Scientist: One glutamate stands out on our target, set in an acidic stretch with several binder loops gathered around it. The target is a lysozyme inhibitor LprI-like N-terminal domain-containing protein from Devosia, and the binder is a nanobody.

The target sequence is MLKRYLFVLPMLLLISPGQADDVLDELSARSHVPVGELEDILADCETTQMAMNLCAFYDFVEADMNLEKIVQDNAEGMSKTETKAHLDEIAAWRSEAEGECNAAADEEAEGGSMRPMVYSYCMQEKLDQRATEEVEG

The starting nanobody is DVQLVESGGGVVQPGGSLRLSCVASGYTSGINIMGWYRQAPGKEREKVAHIFSNGFINYADSAKGRFTISRDESKNTVYLQMNSLRPEDTAAYYCRAGVLKGMVAYWGQGTLVTVSS

The two are predicted to dock like this:
């Protein structure tokens, strides 16, 4: 009677999730801000423009990492040639998205202190849309 | 949702002045950018001036030196002081509020400005 119900392993193997640990590590690497300092800043995203920019950058990094994971998962079903062709397609798409979001950031902020925030949210939106296409496609 | 109501449009002679007002209501806490666009008959809508939640101001070249954007203490009302008006400033003027998270924009109904002798 025990055998089948012991397959409810999530309760027995409950791993304390590293909340946004992977995203914080990546944000730390890209921003050159230590993880502990980022945790303090991200606790209140509306205190300063720097905090708002870093919170937007966190959302961008999270979307970027999510797309990378989906692309890696899809590659497990591909040949080396197919994988390279798809990675090249993603790289071309990303270059275009970056150009568009730089243009949007210049149009909205024109070099002001909010420019990074505009760029980050623009990129997040594009990355989320691409991730949806990768899953469905 | 955010609602935007413009006022202050009208008819003035060249060289005259007008002050436009835009009041935001509803869920205004996420607004990062407020400002003014205009659209003349047969032309595309174009930026006039923006003011950001951090106080940064951006003017179109056509507005620099003649127009001043400002905001009240509540940050829910934005003004456009338009001086030295010219016939080419004749347009419908639209208030815009931008919410960058989600890349959403809200627009007012527009207020008509006519500059003619």
């Amino acid at each position: 009677m025990l055998k089948r119900y012991l397959f409810v392993l999530p309760m027995l193997l409950l791993i304390s999730p590293g909340q946004a640990d992977d995203v914080l590590d990546e944000l730390s690497a890209r921003s050159h801000v230590p993880v502990g300092e980022l945790e303090d800043i991200l606790a209140d995203c509306e205190t300063t423009q720097m905090a708002m920019n870093l919170c937007a950058f966190y959302d961008f990094v999270e979307a970027d990492m999510n797309l990378e994971k989906i692309v890696q998962d899809n590659a497990e079903g591909m040949s080396k040639t197919e994988t390279k062709a798809h990675l090249d397609e993603i790289a071309a798409w990303r270059s275009e998205a970056e150009g568009e979001c730089n243009a949007a950031a210049d149009e909205e902020a024109e070099g002001g202190s909010m420019r990074p925030m505009v760029y980050s949210y623009c990129m997040q939106e594009k990355l989320d849309q691409r991730a949806t296409e990768e899953v469905e496609g | 949702d955010v609602q935007l109501v413009e006022s202050g449009g009208g008819v003035v002679q060249p060289g005259g002045s007008l002050r436009l007002s835009c009041v935001a209501s509803g869920y205004t806490s996420g607004i990062n950018i407020m400002g003014w666009y205009r659209q003349a008959p047969g032309k595309e809508r174009e930026k006039v001036a923006h003011i950001f939640s951090n106080g940064f101001i951006n003017y179109a070249d056509s507005a620099k030196g003649r127009f001043t954007i400002s905001r009240d203490e509540s940050k829910n009302t934005v003004y456009l002081q338009m001086n030295s008006l010219r016939p080419e400033d004749t347009a419908a003027y639209y208030c815009r509020a931008g919410v960058l998270k989600g890349m959403v924009a809200y627009w007012g109904q527009g207020t008509l400005v006519t500059v003619s002798s």

Colleague: That is the target's Glu108, numbering each chain sequentially, without an antibody scheme. It lies near the end of a helix. A loop carrying Glu110, Gly112 and Ser113 follows, then a helix presenting Met114, Met117, Val118 and Tyr121. All the structures and binding effects here are computed, not measured. Each mutant is compared with its parent, the best design so far.

Scientist: Does changing the binder's Asn32 to Glu disrupt association with the target?

Colleague: Yes, association is predicted to weaken. In CDR1, Asn32 only grazes the target's Met114 and Met117, and the mutant has no reliable docked arrangement. A negative charge may be unwelcome beside those nonpolar side chains.

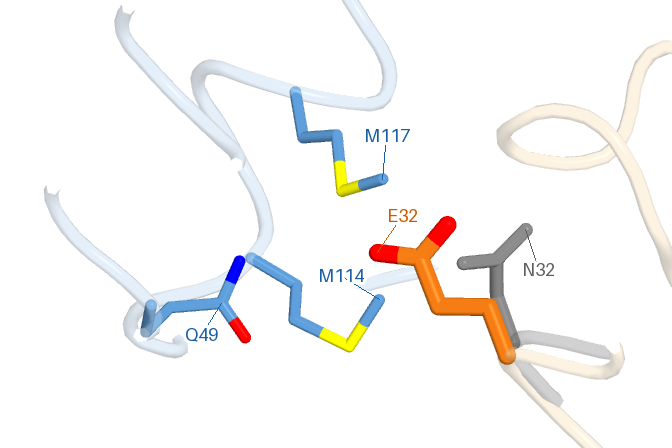
Asn32 to Glu, overlaid on the parent's pose near Gln49, Met114 and Met117, with the old side chain gray, the new one orange and target residues blue. Dashes in these pictures mark polar contacts in a single prediction; the description keeps to bonds found in a majority of the models.

Scientist: How would you label Phe52 to Leu in CDR2: beneficial, detrimental or neutral?

Colleague: Detrimental, by prediction. The ring rests against the target's Glu108, Ala109 and Met114. Leucine is also hydrophobic, but branched where phenylalanine is flat, and its placement is too uncertain to show what goes wrong.

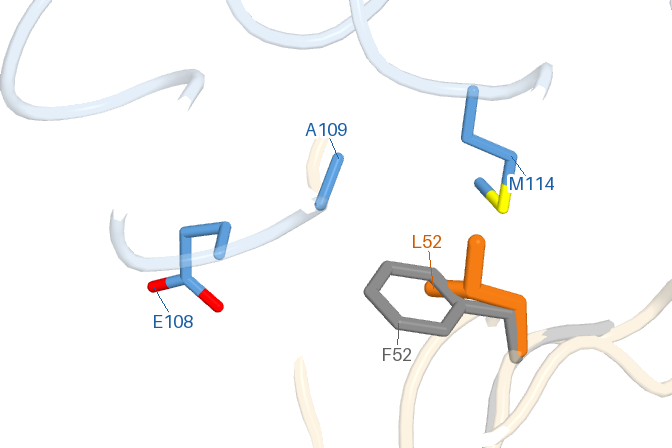
Phe52 to Leu, overlaid on the parent's pose beside target Glu108, Ala109 and Met114.

Scientist: Is Phe52 to Arg worth synthesizing for tighter binding?

Colleague: No, it is expected to bind worse. Arginine could in principle pair with the target's Glu108, but no dependable complex emerges. Its long, charged side chain may fit poorly where the ring meets Ala109 and Met114.

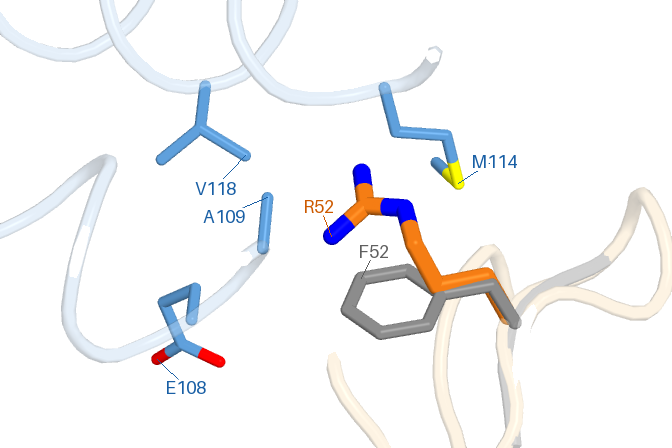
Phe52 to Arg, overlaid on the parent's pose near target Glu108, Ala109, Met114 and Val118.

Scientist: Should Lys101 to Tyr, in CDR3, be avoided?

Colleague: Yes, predicted binding drops. The lysine forms a salt bridge with the target's Asp59 and lies against Tyr121. Tyrosine cannot supply that positive charge, which may be why the mutant finds no settled position.

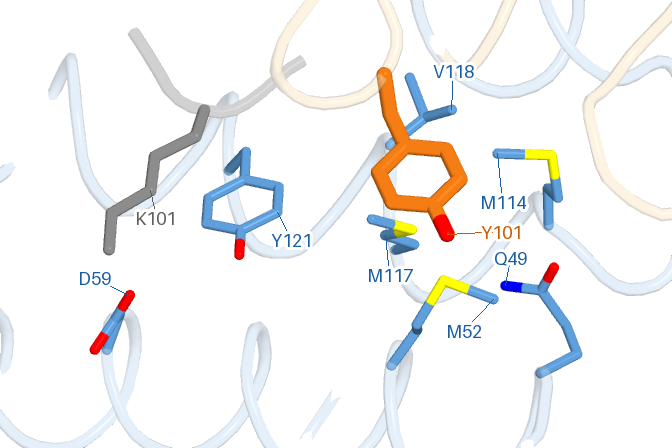
Lys101 to Tyr, overlaid on the parent's pose near target Asp59, Met117 and Tyr121.

Scientist: Does Lys101 to Trp disrupt association?

Colleague: Yes, the modelled association suffers, and the docking is again uncertain. Tryptophan offers a broad surface to the target's Tyr121, but that apparently does not make up for losing the charge pair with Asp59.

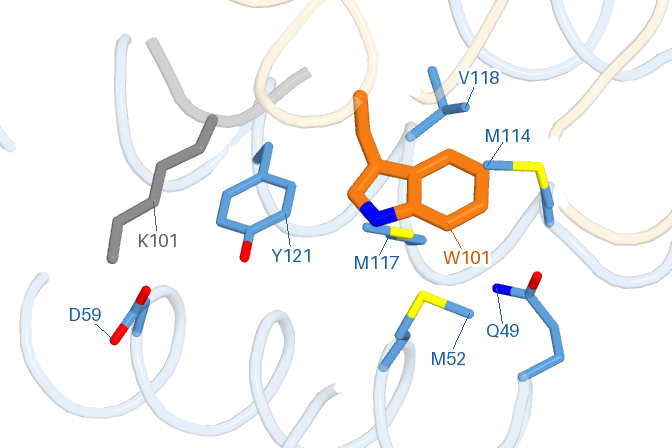
Lys101 to Trp, overlaid on the parent's pose near target Asp59, Met117 and Tyr121.

Scientist: Which label fits Leu100 to Val, next door?

Colleague: Detrimental, as computed. Leu100 nestles against Met117, Val118 and Tyr121, a hydrophobic face of the target helix. Valine is shorter and branches nearer the backbone, so it may cover that face poorly, though there is no trustworthy pose to check.

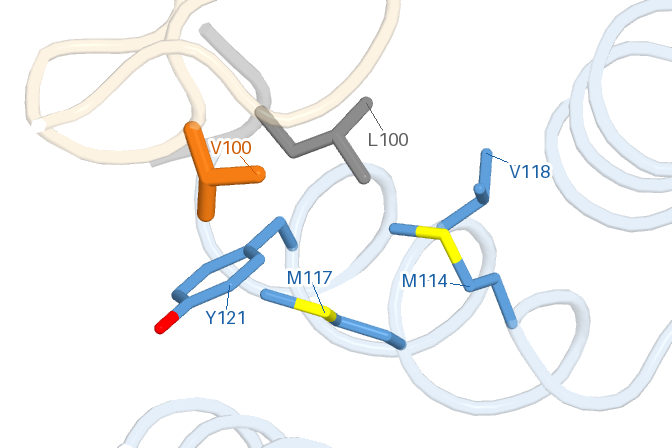
Leu100 to Val, overlaid on the parent's pose beside target Met114, Met117, Val118 and Tyr121.

Scientist: Would Phe56 to Glu, in CDR2, be worth making?

Colleague: Yes, it is predicted to bind far better. Phenylalanine just leans on the target's Gly112. Glutamate keeps that contact and reaches Ser113, hydrogen bonding to both its backbone and its side chain. The binder's Asn58 also gains a hydrogen bond to the backbone of target Ala109. This loop seems to reward a hydrogen bond acceptor, even a negative one near an acidic stretch. The Glu56 mutant becomes the parent.

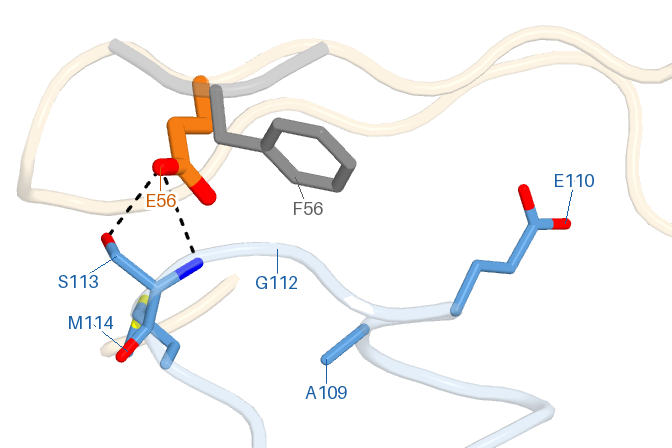
Phe56 to Glu beside target Ala109, Glu110, Gly112, Ser113 and Met114.

Scientist: Should I avoid Lys101 to Val?

Colleague: Yes, computed binding falls sharply, with no convincing complex. Valine has neither the charge to pair with the target's Asp59 nor lysine's length to lie along Tyr121. Small and large replacements both fare worse, pointing to the lost charge as a common cause.

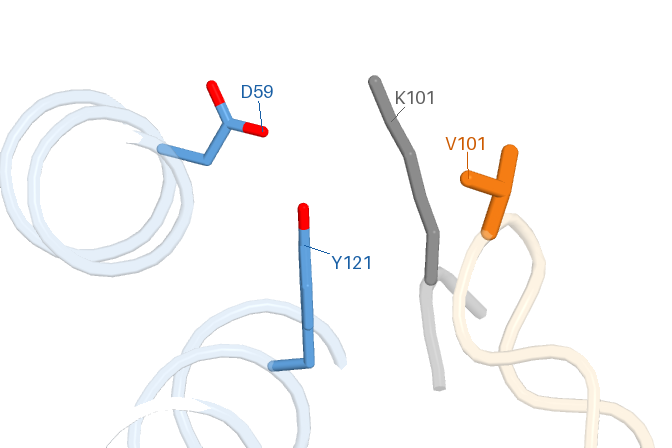
Lys101 to Val, overlaid on the parent's pose near target Asp59 and Tyr121.

Scientist: Does His50 to Val, in CDR2, disrupt association?

Colleague: No, predicted association is about the same. Histidine sits against the target's Glu108, which valine hardly reaches, and the binder's Asn58 loses its hydrogen bond to the Ala109 backbone. Neither contact seems essential here. The parent keeps His50.

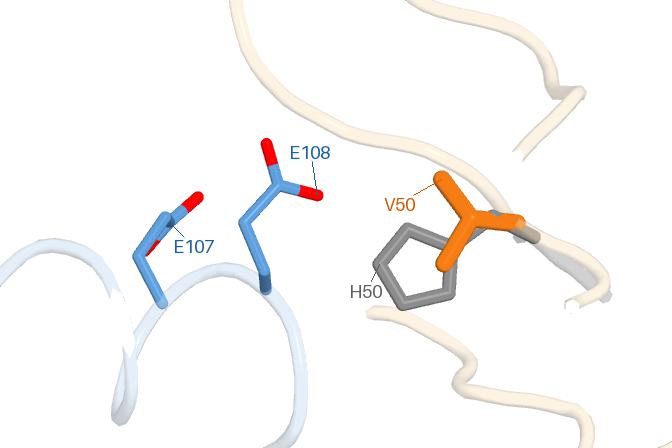
His50 to Val near target Glu107 and Glu108.

Scientist: What label goes on Gly98 to Phe, in CDR3?

Colleague: Beneficial, with a large predicted gain. Glycine makes no lasting contact, whereas the ring settles against the target's Glu108, plausibly filling empty space along its carbon chain. Elsewhere, the binder's His50 gains a hydrogen bond to Glu110, Asn58 presses against that same glutamate, and Met103 reaches Glu125, although Asn58 gives up its bond to the Ala109 backbone. The new parent carries Glu56 and Phe98.

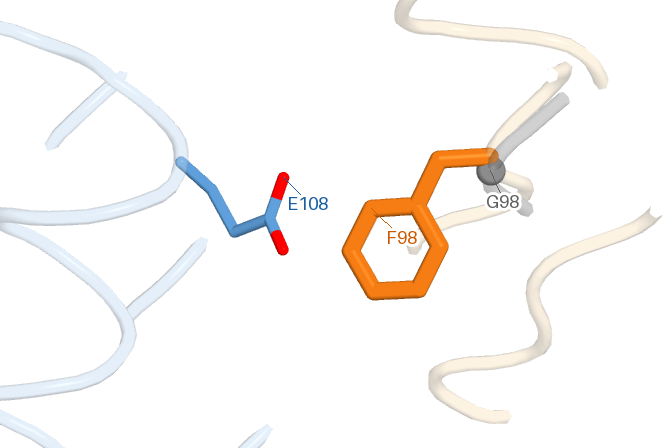
Gly98 to Phe beside target Glu108.

Scientist: Is Gly102 to Met, in the same loop, worth synthesizing?

Colleague: No, it is modelled to bind worse. Both residues merely brush the target's Glu125, and the neighboring Lys101 loses its salt bridge to Asp59. Glycine may allow a backbone shape that aims the lysine at its partner.

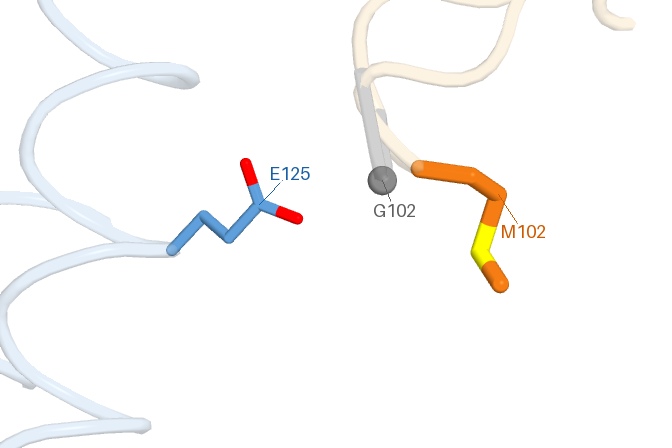
Gly102 to Met near target Glu125.

Scientist: Is Asn54 to Tyr, in CDR2, one to avoid?

Colleague: Yes, predicted binding drops steeply. Asparagine hydrogen bonds to the target's Gln49 and Ser113. Tyrosine instead lies against Thr48, Gln49 and Met52, and the binder's Phe52 loses touch with Glu108. The added surface seems a poor trade for a compact amide linking separate parts of the target.

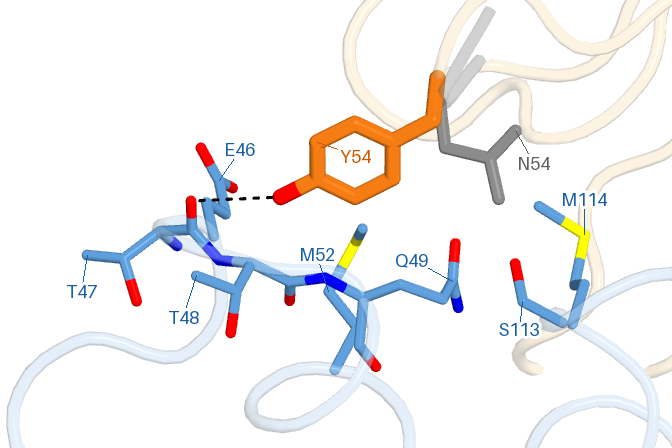
Asn54 to Tyr near target Thr48, Gln49, Met52 and Ser113.

Scientist: Does Ile33 to Phe, in CDR1, disrupt association?

Colleague: Yes, severely, according to the prediction. Isoleucine touches the target's Glu108 and Met114, while phenylalanine keeps only Glu108. The losses spread across the binder: His50 no longer bonds to Glu110, Leu100 leaves Met114, and Lys101 parts from Asp59. The larger ring may be wedging the surfaces apart.

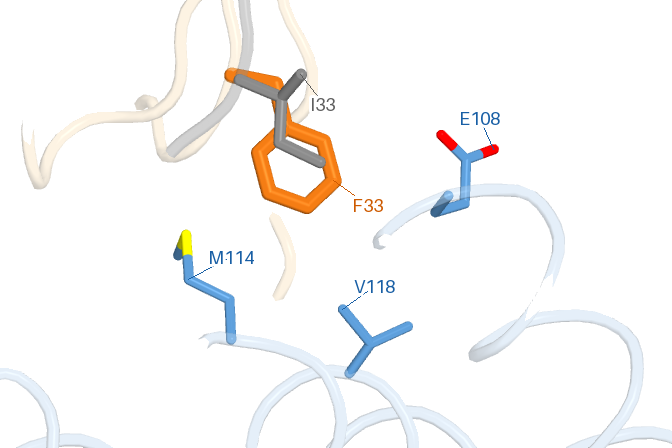
Ile33 to Phe near target Glu108, Met114 and Val118.

Scientist: Beneficial, detrimental or neutral for Arg96 to Tyr, in CDR3?

Colleague: Strongly detrimental, as modelled. Arginine's salt bridge to the target's Glu108 becomes a hydrogen bond from tyrosine. With binder side chains crowding around that glutamate, it probably needs a full countercharge, which a hydroxyl cannot provide.

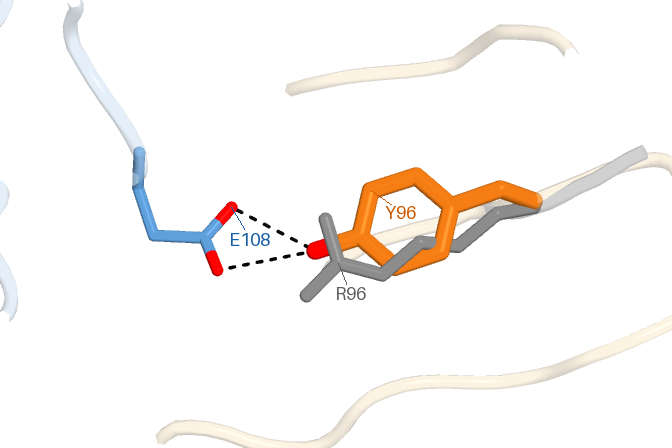
Arg96 to Tyr beside target Glu108.

Scientist: Is Phe52 to Ala worth making for tighter binding?

Colleague: Probably not; predicted binding looks unchanged. Alanine keeps the contact with the target's Met114 but gives up Glu108 and Ala109. The binder's His50 switches from Glu110 to Glu108, resting against it and bonding to its backbone, perhaps in compensation, while Asn58 loses its packing with Glu110. So the ring is dispensable in this parent, though it stays. Leucine and arginine fare worse in the starting design, and the contacts cannot say whether shape or the different parent explains that.

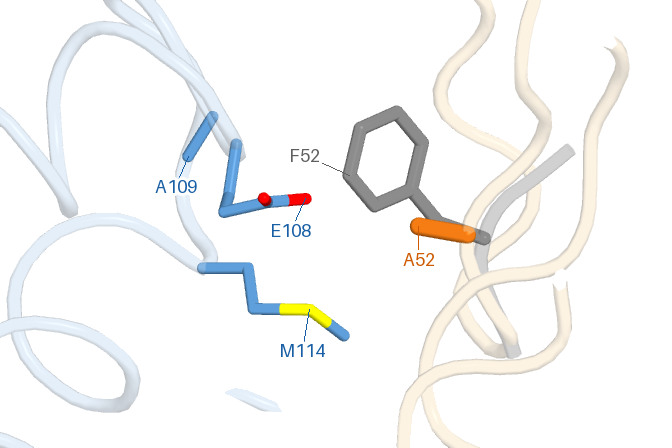
Phe52 to Ala beside target Glu108, Ala109 and Met114.

Scientist: Should Phe98 to Tyr be avoided?

Colleague: Not necessarily; it is predicted to be neutral. Either ring lies against the target's Glu108, and the hydroxyl adds no hydrogen bond to the target. The ring itself seems to be what counts. Phe98 stays.

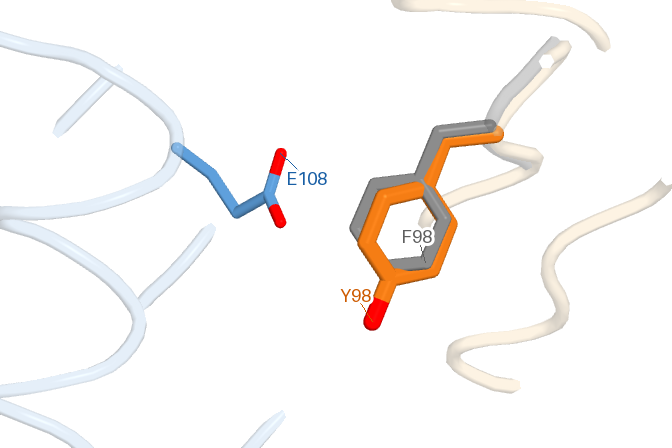
Phe98 to Tyr beside target Glu108.

Scientist: Does Leu100 to Tyr disrupt association?

Colleague: Yes, computed association is far weaker, and the binder cannot be placed with confidence. In this parent, leucine fits among the target's Met114, Met117, Val118 and Tyr121. Since both smaller valine and larger tyrosine fare worse, that patch appears selective for size and shape.

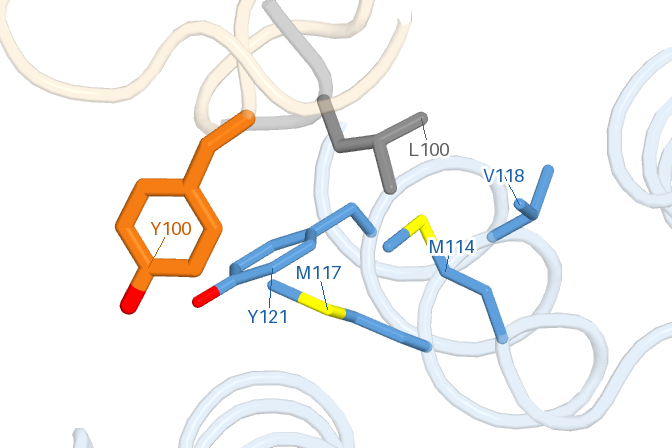
Leu100 to Tyr, overlaid on the parent's pose beside target Met114, Met117, Val118 and Tyr121.

Scientist: Which design comes out best overall?

Colleague: The one combining Phe56 to Glu with Gly98 to Phe. It is predicted to bind far better than the starting nanobody, with a confidently modelled interface.

Its sequence is DVQLVESGGGVVQPGGSLRLSCVASGYTSGINIMGWYRQAPGKEREKVAHIFSNGEINYADSAKGRFTISRDESKNTVYLQMNSLRPEDTAAYYCRAFVLKGMVAYWGQGTLVTVSS

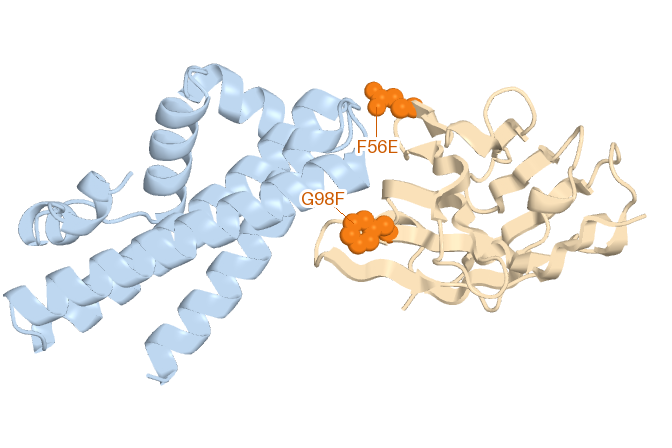
The whole final complex, with the target pale blue, the binder pale orange and the substituted side chains as orange spheres.

Scientist: So what does this target want from a binder?

Colleague: The predictions favor surrounding the target's Glu108 with a positive charge from Arg96, a compact hydrophobic side chain at Ile33 and an aromatic ring at binder position 98, either phenylalanine or tyrosine. For the hydrophobic helix face they favor Leu100, beside Lys101 reaching to the target's Asp59, with Gly102 left small. Around the target's Ser113 they favor hydrogen bonding from Asn54 and Glu56. Framework Lys47 also pairs with the target's Glu107 and Glu110, though no substitution tests it.

There is some modelled leeway on the binder, with valine tolerated at 50 and alanine at 52, but leucine or arginine at 52 looks risky. The predictions argue against glutamate at 32, bulky rings at 33, 54 or 100, shortening Leu100, and removing the positive charge at 96 or 101.